# Interface changes in a minibinder against methyltransferase-like protein 23

The starting design is a 68-residue minibinder that lies against methyltransferase-like protein 23 from Poaceae, the grass family, through a loop and two helices. All structures and binding outcomes here are computed predictions, with no measured affinities behind them.

Target sequence: METAALASSSTAEVEAGRRADADAAPPRMTTVSKHYFGGASSDRDHDLRVDIVENIEEDYGMFVWPCSVILAEYMWQQRSRFIGSKVVELGAGTSLPGLVAAKVGADVTLTDIAHNTEVLNNIRQVCRLNNVNCSVLGLTWGEWDEPIFDLHPDVILGADVLYDSAKFDDLFATVTFLLENSPGAVFITTYHNRSGHHLIEFSMVKWGLKCIKLLDGFSFLPSSKAASLQGNIQLVEIALAKQKPNCPSAD

Starting binder sequence: MSRRRRRGGVIVRFSARIALALHRVHRELGLTKEEMIELIELAAEEPNDDAAEAIIERYAEEVRRRKR

In silico complex, binder last:
């Protein structure tokens, strides 16, 4: 059974998109979903709107998923904290959290896997649609490519990036490298609590990371958004643990 | 000549073991961007993980001496 996560994401309404390019491969169905923040978070009463291009041609098509909705709402509610900050979003996909960050005044770099040019181009399209000047960067976790050395984020975002434990070492290698480049930086991520929870905690210890904030993802959503979402999703903020471990000595 | 990486340069990927070793040294010593690039390039030139880890440790020891 499919869940229409988009319909719950901010009282957003899905609009069917027109095919934009008659010369391309067989057309894909796309639509623009609207996501509202502030006020009643509705078309008639909001402070912010973000428009997202989604592909709906398949039964399990690419929607804005609950982890992205929850992280985006967090960026909005905590927006004063992110004004002027440097933000990097890992595995941006449809990019809703990073676009909210950009709209509230952060300097945002949106990233997804380097070889997937279709996703990267979709991110660029969504930036144009929302009139934001985000940097878009191909970034494969666990790889050191020249552009990563120029990233100095205050905040790293990752919505639903902790679903495959086989990729945790690659993800955390990238995350820890970025965290070391900016004193006081944090990784803010949303993930499904039931999948790989023990492995997430294990990987955090392995990579010298600590959770500095943990929220039930639904605890801060407006009721209209929470009503149409499903799942057990946590939001955590993760930072480097203290520089020197106290084990085996009690420094 | 500068040793800056250029667009289209070599992409470096390490095993989890070496990535962890790099992370620990980076964190312990607060390596600069230029030191990290230099260390990554040195480690990437080694033929195996044992050799790469040895280079990382030698680099770390040299940096520790400079900070004494």
């Amino acid at each position: 059974m499919e869940t229409a996560a988009l319909a719950s994401s901010s009282t957003a309404e899905v609009e069917a998109g027109r095919r934009a390019d008659a010369d391309a491969a067989p057309p894909r169905m796309t639509t623009v979903s609207k996501h509202y923040f502030g006020g009643a978070s509705s078309d008639r009463d909001h402070d912010l709107r973000v428009d997202i291009v989604e592909n709906i041609e398949e039964d399990y098509g690419m929607f804005v998923w609950p982890c992205s909705v929850i992280l985006a709402e967090y960026m909005w509610q905590q927006r004063s904290r992110f004004i002027g900050s440097k933000v990097v979003e890992l595995g941006a996909g449809t990019s809703l959290p990073g676009l909210v960050a950009a709209k509230v005044g952060a300097d945002v770099t949106l990233t997804d896997i380097a070889h997937n040019t279709e996703v990267l181009n979709n991110i660029r399209q969504v930036c144009r649609l929302n009139n934001v000047n985000c940097s878009v960067l191909g970034l494969t976790w666990g790889e050191w490519d020249e552009p990563i050395f120029d990233l100095h984020p205050d905040v790293i975002l990752g919505a639903d990036v902790l679903y495959d434990s086989a990729k945790f070492d690659d993800l955390f290698a990238t995350v820890t490298f970025l965290l070391e480049n900016s004193p006081g930086a944090v990784f803010i991520t949303t993930y499904h609590n039931r999948s790989g929870h023990h492995l997430i905690e294990f990987s955090m210890v392995k990579w010298g990371l600590k959770c500095i904030k943990l929220l039930d993802g639904f605890s801060f959503l407006p009721s209209s958004k929470a009503a149409s979402l499903q799942g057990n999703i946590q939001l955590v903020e993760i930072a480097l643990a203290k520089q020197k471990p106290n084990c085996p000595s009690a420094d | 000549m500068s040793r800056r990486r250029r667009r289209g340069g070599v992409i470096v990927r390490f095993s989890a073991r070496i990535a962890l070793a790099l992370h620990r040294v980076h964190r312990e010593l607060g390596l600069t961007k230029e030191e990290m690039i230099e260390l990554i390039e040195l480690a990437a030139e080694e033929p195996n993980d044992d050799a790469a880890e040895a280079i990382i440790e030698r680099y770390a020891e040299e940096v520790r001496r400079r900070k004494r």

In the binder's loop, V12 forms a backbone hydrogen bond with target W144, F14 rests against the same tryptophan, and R13 forms a salt bridge with target D170. Along the first helix, binder A19 meets target W144, binder L20 meets target K206 and W207, and binder H23, H26 and R27 gather around target E180. The second helix covers target F149 and F177, with binder K33 pairing with target D150.

Each candidate is compared with the parent sequence, the best design up to that point. All changes refer to binder positions.

## 1. H23Y

For H23Y, predicted binding to the target is steady. The histidine lies against target T176, E180 and W207 and hydrogen-bonds to the W207 backbone. Tyrosine trades W207 for target W144 and F177, and bonds to the backbone of target A173 instead. Meanwhile, the binder's loop loses its hydrogen bonds to the backbones of target W141 and W144, so gains and losses may cancel. The change is not kept.

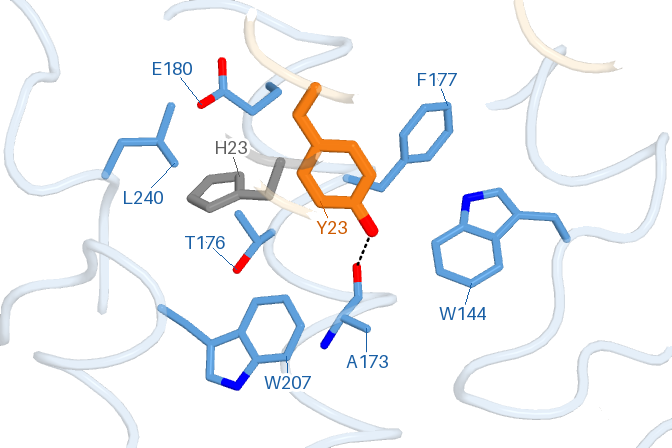
H23Y, with the old side chain in gray, the new one in orange and target residues, including W144, F177 and W207, in blue. Throughout, dashed lines are the polar contacts of just the one model drawn; some don't hold up in repeat predictions, and the text doesn't count them.

## 2. H26N

The H26N candidate has a favorable predicted effect on binding. The histidine rests on target F177 and E180, whereas the smaller asparagine only grazes E180. Far along the chain, binder R4 and R6 gain salt bridges with target E143 and D145, respectively. The reduced local contact does not readily explain the improvement. H26N enters the parent sequence.

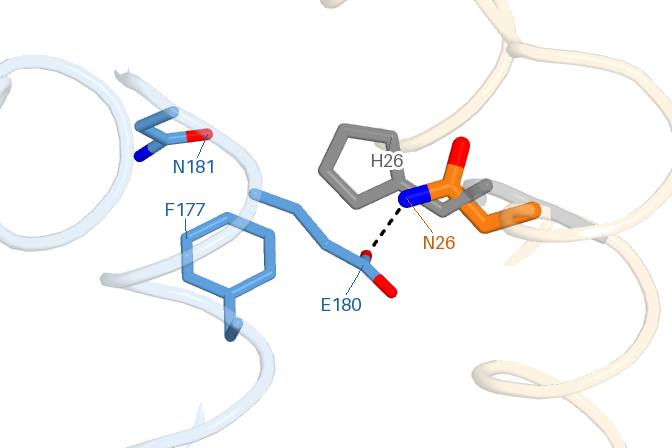
H26N beside target F177, E180 and N181.

## 3. V10L/H23L

The predicted consequence of V10L/H23L is strengthened binding. Binder position 10 only skims the target with either side chain. At position 23, leucine gives up the histidine's hydrogen bond to the target W207 backbone and settles among target W144, T176, F177 and W207. Binder M36 also gains contact with target W144, while the salt bridge from binder R6 disappears.

A nonpolar side chain plausibly suits this largely aromatic patch, since it can be buried without stripping water from polar atoms. H23L is thus the likelier contributor, although this candidate does not separate the changes. Both are carried forward.

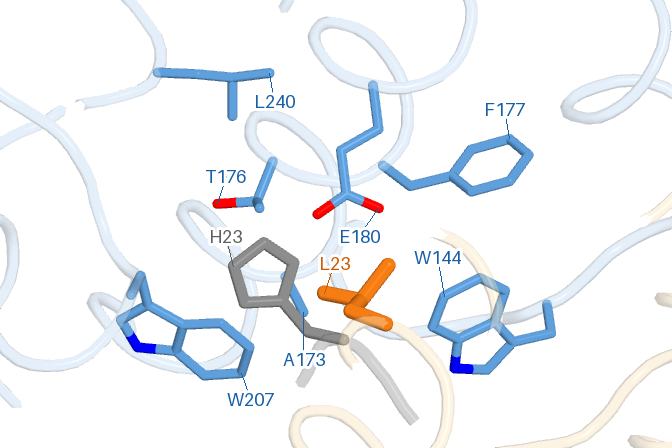
H23L among target W144, T176, F177, E180 and W207.

## 4. A19N

For A19N, modelled binding to the target is higher. In the parent sequence, the alanine contacts only target W207. Asparagine keeps that contact, reaches target A173 and hydrogen-bonds to target W144. Nearby, binder L22 now meets target W144 and binder L23 meets target A173. The short amide appears to supply a polar partner for the tryptophan while helping the helix fit more closely. The parent sequence now carries V10L/A19N/H23L/H26N.

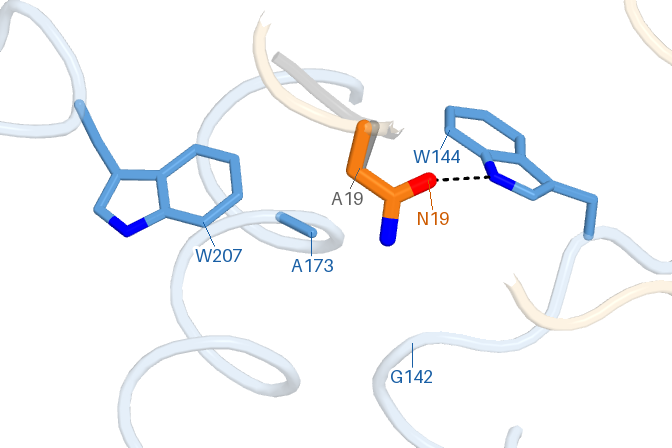
A19N with target G142, W144, A173 and W207.

## 5. R13E

The R13E candidate is predicted to be neutral for binding. Arginine forms salt bridges with target E143 and D170 and a hydrogen bond to the target W141 backbone. Glutamate loses these and places a negative charge near E143, while binder N19 gains packing against target W144. Tolerance of a charge reversal suggests that the salt bridges add little net stability, perhaps because water competes for the charged groups. The parent sequence keeps R13.

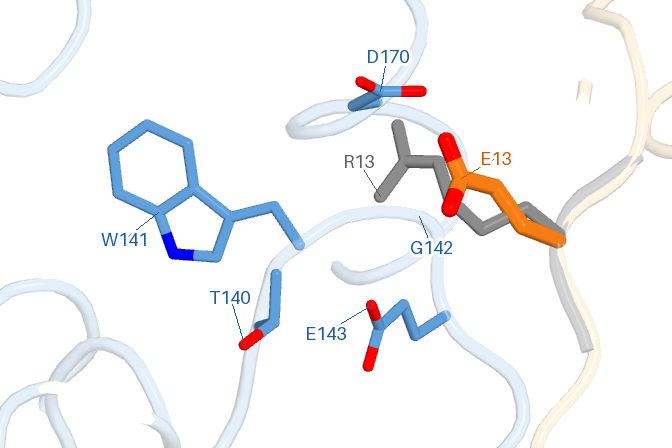
R13E near target W141, E143 and D170.

## 6. L10Y

The computed consequence of L10Y is preserved binding. Leucine makes only glancing contact with target W144, D145 and E146, and tyrosine merely brushes W144. The larger ring finds no new surface to cover, consistent with a position at the margin of the interface. The change is not adopted.

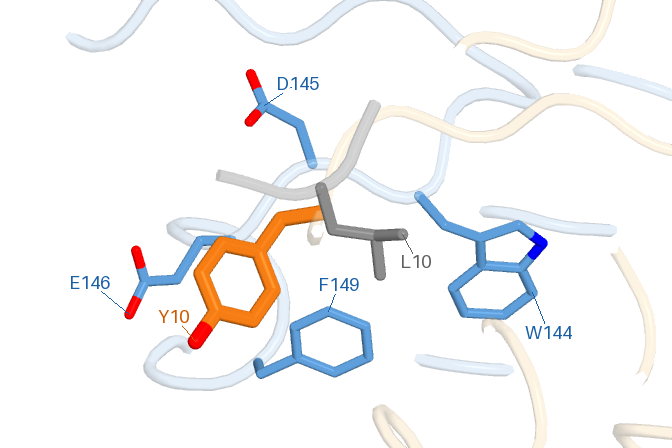
L10Y alongside target W144, D145, E146 and F149.

## 7. K33N/I40L

For K33N/I40L, binding is expected to hold steady. Replacing the lysine removes salt bridges with target E146 and D150, but asparagine stays against target F149 and hydrogen-bonds to its backbone. Leucine at binder position 40 covers target W144 and F149, as isoleucine does. Binder L22 and M36 lose contact with target W144 and F177, respectively. The new hydrogen bond may offset these losses, or the lost contacts may be worth little. The parent sequence is unchanged.

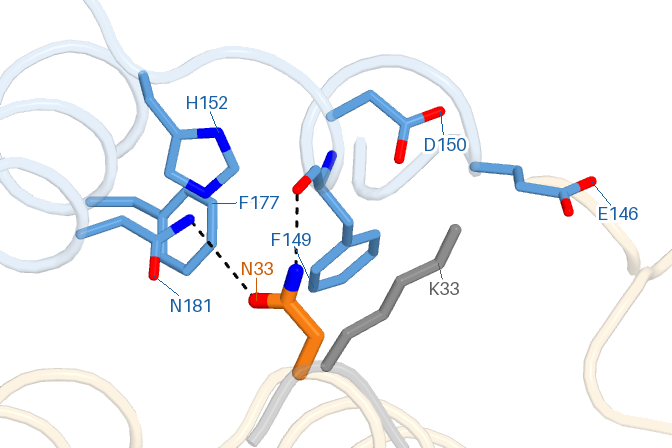
K33N with nearby target residues, including E146, F149 and D150.

## 8. N19S/L22K

The N19S/L22K candidate has a strongly unfavorable predicted effect on binding. Serine still touches target W207 but loses the asparagine's hydrogen bond to target W144 and its contact with target A173. Lysine scarcely reaches W144, against which the leucine rests. Binder L23 also loses its hold on target W144 and A173.

Serine may be too short, and lysine too polar, to maintain the fit around the tryptophan, but their shares of the loss cannot be separated. Neither change is kept.

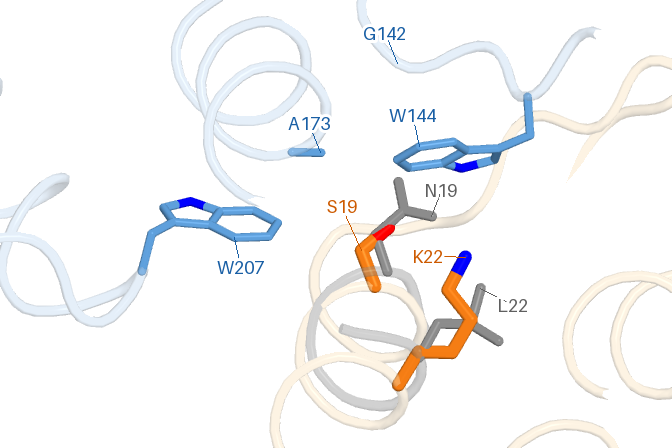
N19S and L22K with target G142, W144, A173 and W207.

## 9. V12I

The modelled consequence of V12I is that binding is preserved. Valine and isoleucine make the same backbone-to-backbone hydrogen bond with target W144. Because this bond uses main-chain atoms, exchanging similar beta-branched side chains probably leaves it undisturbed. The parent sequence retains V12.

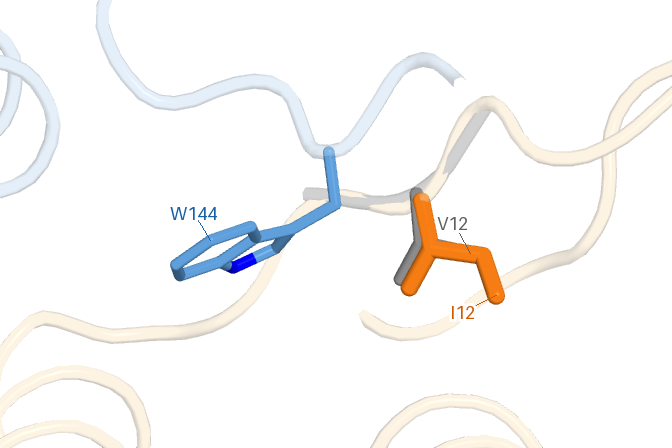
V12I next to target W144.

## 10. F14V/N19Q

For F14V/N19Q, predicted binding to the target is much lower. The phenylalanine lies against target W144, whereas valine has no lasting contact with the target. Glutamine retains the hydrogen bond to W144 and the contacts with target A173 and W207. However, binder L22 separates from target W144, and binder L23 from target A173 and E180.

The loss may reflect the missing aromatic ring, a longer amide displacing the helix, or both. Keeping the hydrogen bond is evidently not enough in this combination, and the parent sequence stands.

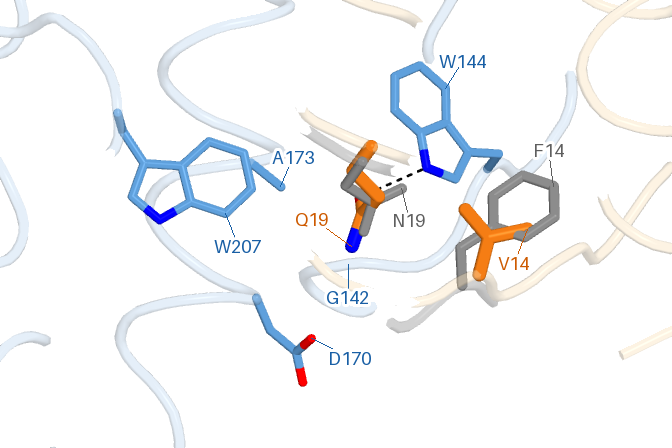
F14V and N19Q with target W144, D170, A173 and W207.

## 11. L10V/I40V

The computed effect of L10V/I40V on binding is neutral. Returning binder position 10 to valine removes contacts that are already faint. At position 40, the shorter valine keeps target W144 but no longer reaches target F149. Binder L23 loses contact with target W144, and binder K33 loses its salt bridge with target E146. The interface seems to absorb this modest trimming, and neither change is carried forward.

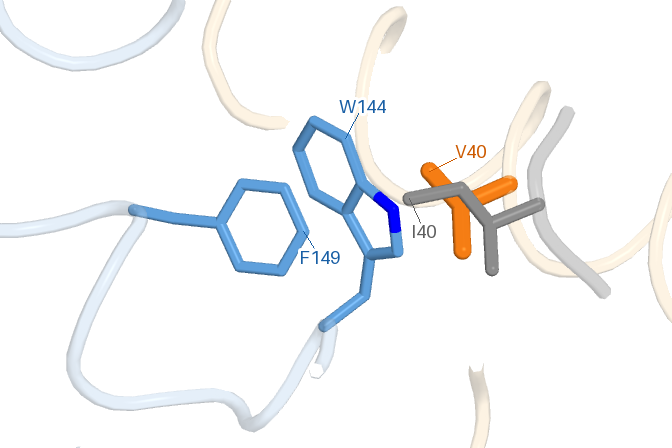
I40V beside target W144 and F149.

## 12. I40V

The expected consequence of I40V alone is preserved binding. Valine again holds target W144 and releases target F149, and the salt bridge between binder K33 and target E146 again disappears. The similar outcomes with and without L10V suggest that position 10 matters little, which supports H23L as the main contributor in candidate 3. The parent sequence keeps I40.

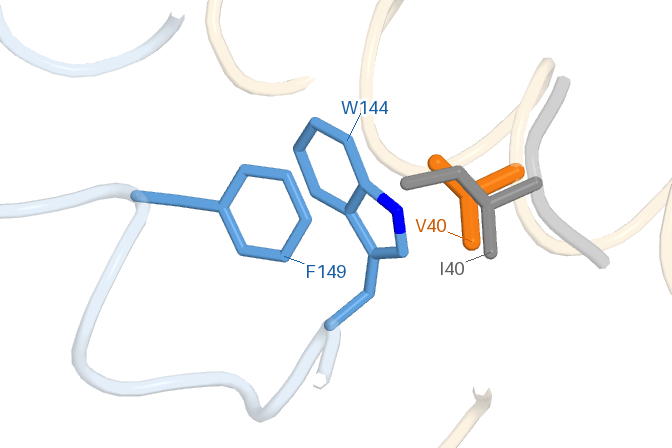
I40V with the target's W144 and F149.

## 13. R13N

For R13N, computed binding stays about level. Asparagine only skirts target G142 and E143, giving up the arginine's salt bridges with target E143 and D170 and its hydrogen bond to target W141. Together with R13E, this suggests that the position does not require a positive charge, despite its acidic surroundings. The change is not kept.

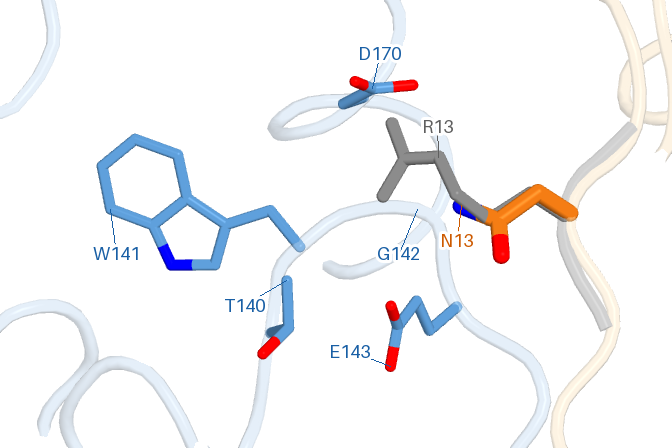
R13N near target W141, G142, E143 and D170.

## 14. I11V/N19V

The I11V/N19V candidate is predicted to be unfavorable for binding. At binder position 11, valine keeps contact with target E143 but loses target D145. At position 19, valine touches target W144, A173 and W207, yet its side chain cannot form the asparagine's hydrogen bond. Binder L22 and L23 both withdraw from target W144, and L23 also leaves target A173.

This undoes several interactions that accompany A19N, pointing to position 19 as a likely cause, although I11V may contribute. The parent sequence is retained.

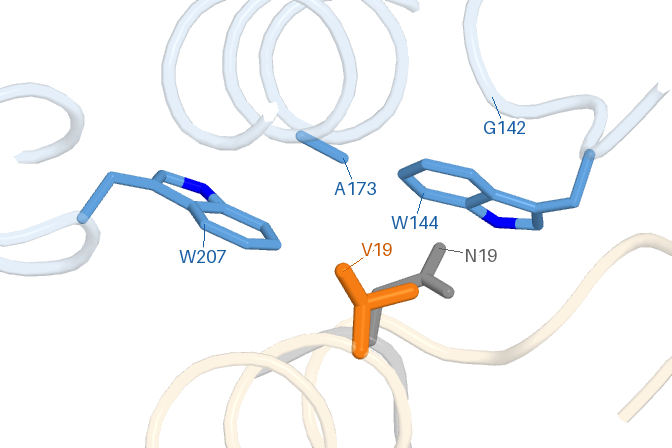
N19V with target G142, W144, A173 and W207.

## 15. L10K/A16E

The predicted consequence of L10K/A16E is essentially unchanged binding. Lysine replaces the leucine's faint contacts with none that persist. Glutamate, like the alanine before it, sits against target D169, and it adds a salt bridge with target K206. Repulsion from the negatively charged D169 may cancel that attraction. Neither change is adopted.

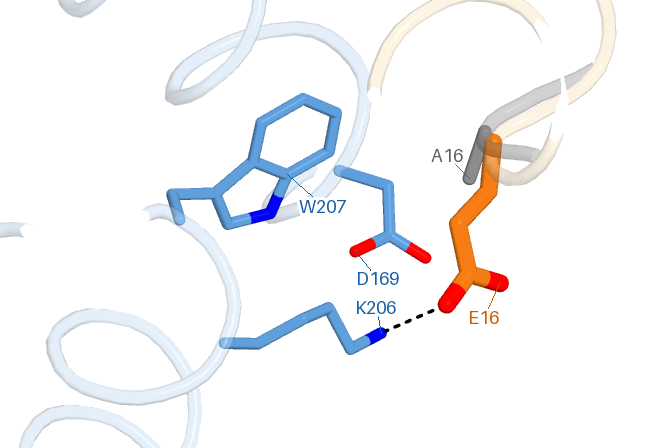
A16E with target D169, K206 and W207.

## The resulting design and what the target favors

The best design overall is candidate 4, which carries V10L/A19N/H23L/H26N. Its predicted binding is far better than that of the starting design, and its interface is modelled with confidence.

Final binder sequence: MSRRRRRGGLIVRFSARINLALLRVNRELGLTKEEMIELIELAAEEPNDDAAEAIIERYAEEVRRRKR

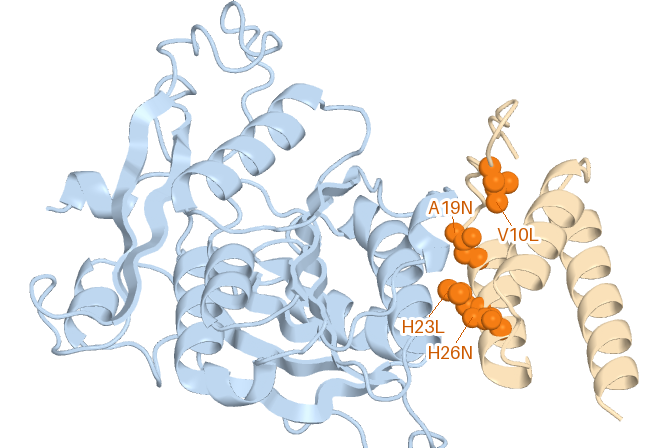
The whole final complex, with the target in pale blue, the binder in pale orange and side chains that differ from the start as orange spheres.

The predictions favor a binder that closely surrounds target W144 and covers the neighboring surface of target A173, F177 and W207. On the binder's first helix, they favor asparagine at position 19 to hydrogen-bond to W144, and most likely a nonpolar leucine at position 23 to fill the aromatic patch. Asparagine is also preferred to histidine at binder position 26, where it hydrogen-bonds to target E180 in the final model. Binder F14, L22, M36 and I40 complete the hydrophobic cover around the tryptophan, and binder V12 pairs with its backbone.

The predictions are more permissive elsewhere. Binder position 10 accepts varied side chains, and positions 12 and 40 accept similar aliphatic ones. Removing salt bridges at binder positions 13 or 33, or adding one at 16, makes little difference in the combinations tried.

What the predictions disfavor is disturbing the fit around target W144. Every candidate with weaker predicted binding replaces binder N19 and loses the contact between binder L23 and target A173, and the largest losses also replace binder F14 or L22. Because those changes come in pairs, the cautious course is to keep the short amide at position 19, the aromatic ring at 14 and the leucines at 22 and 23 together.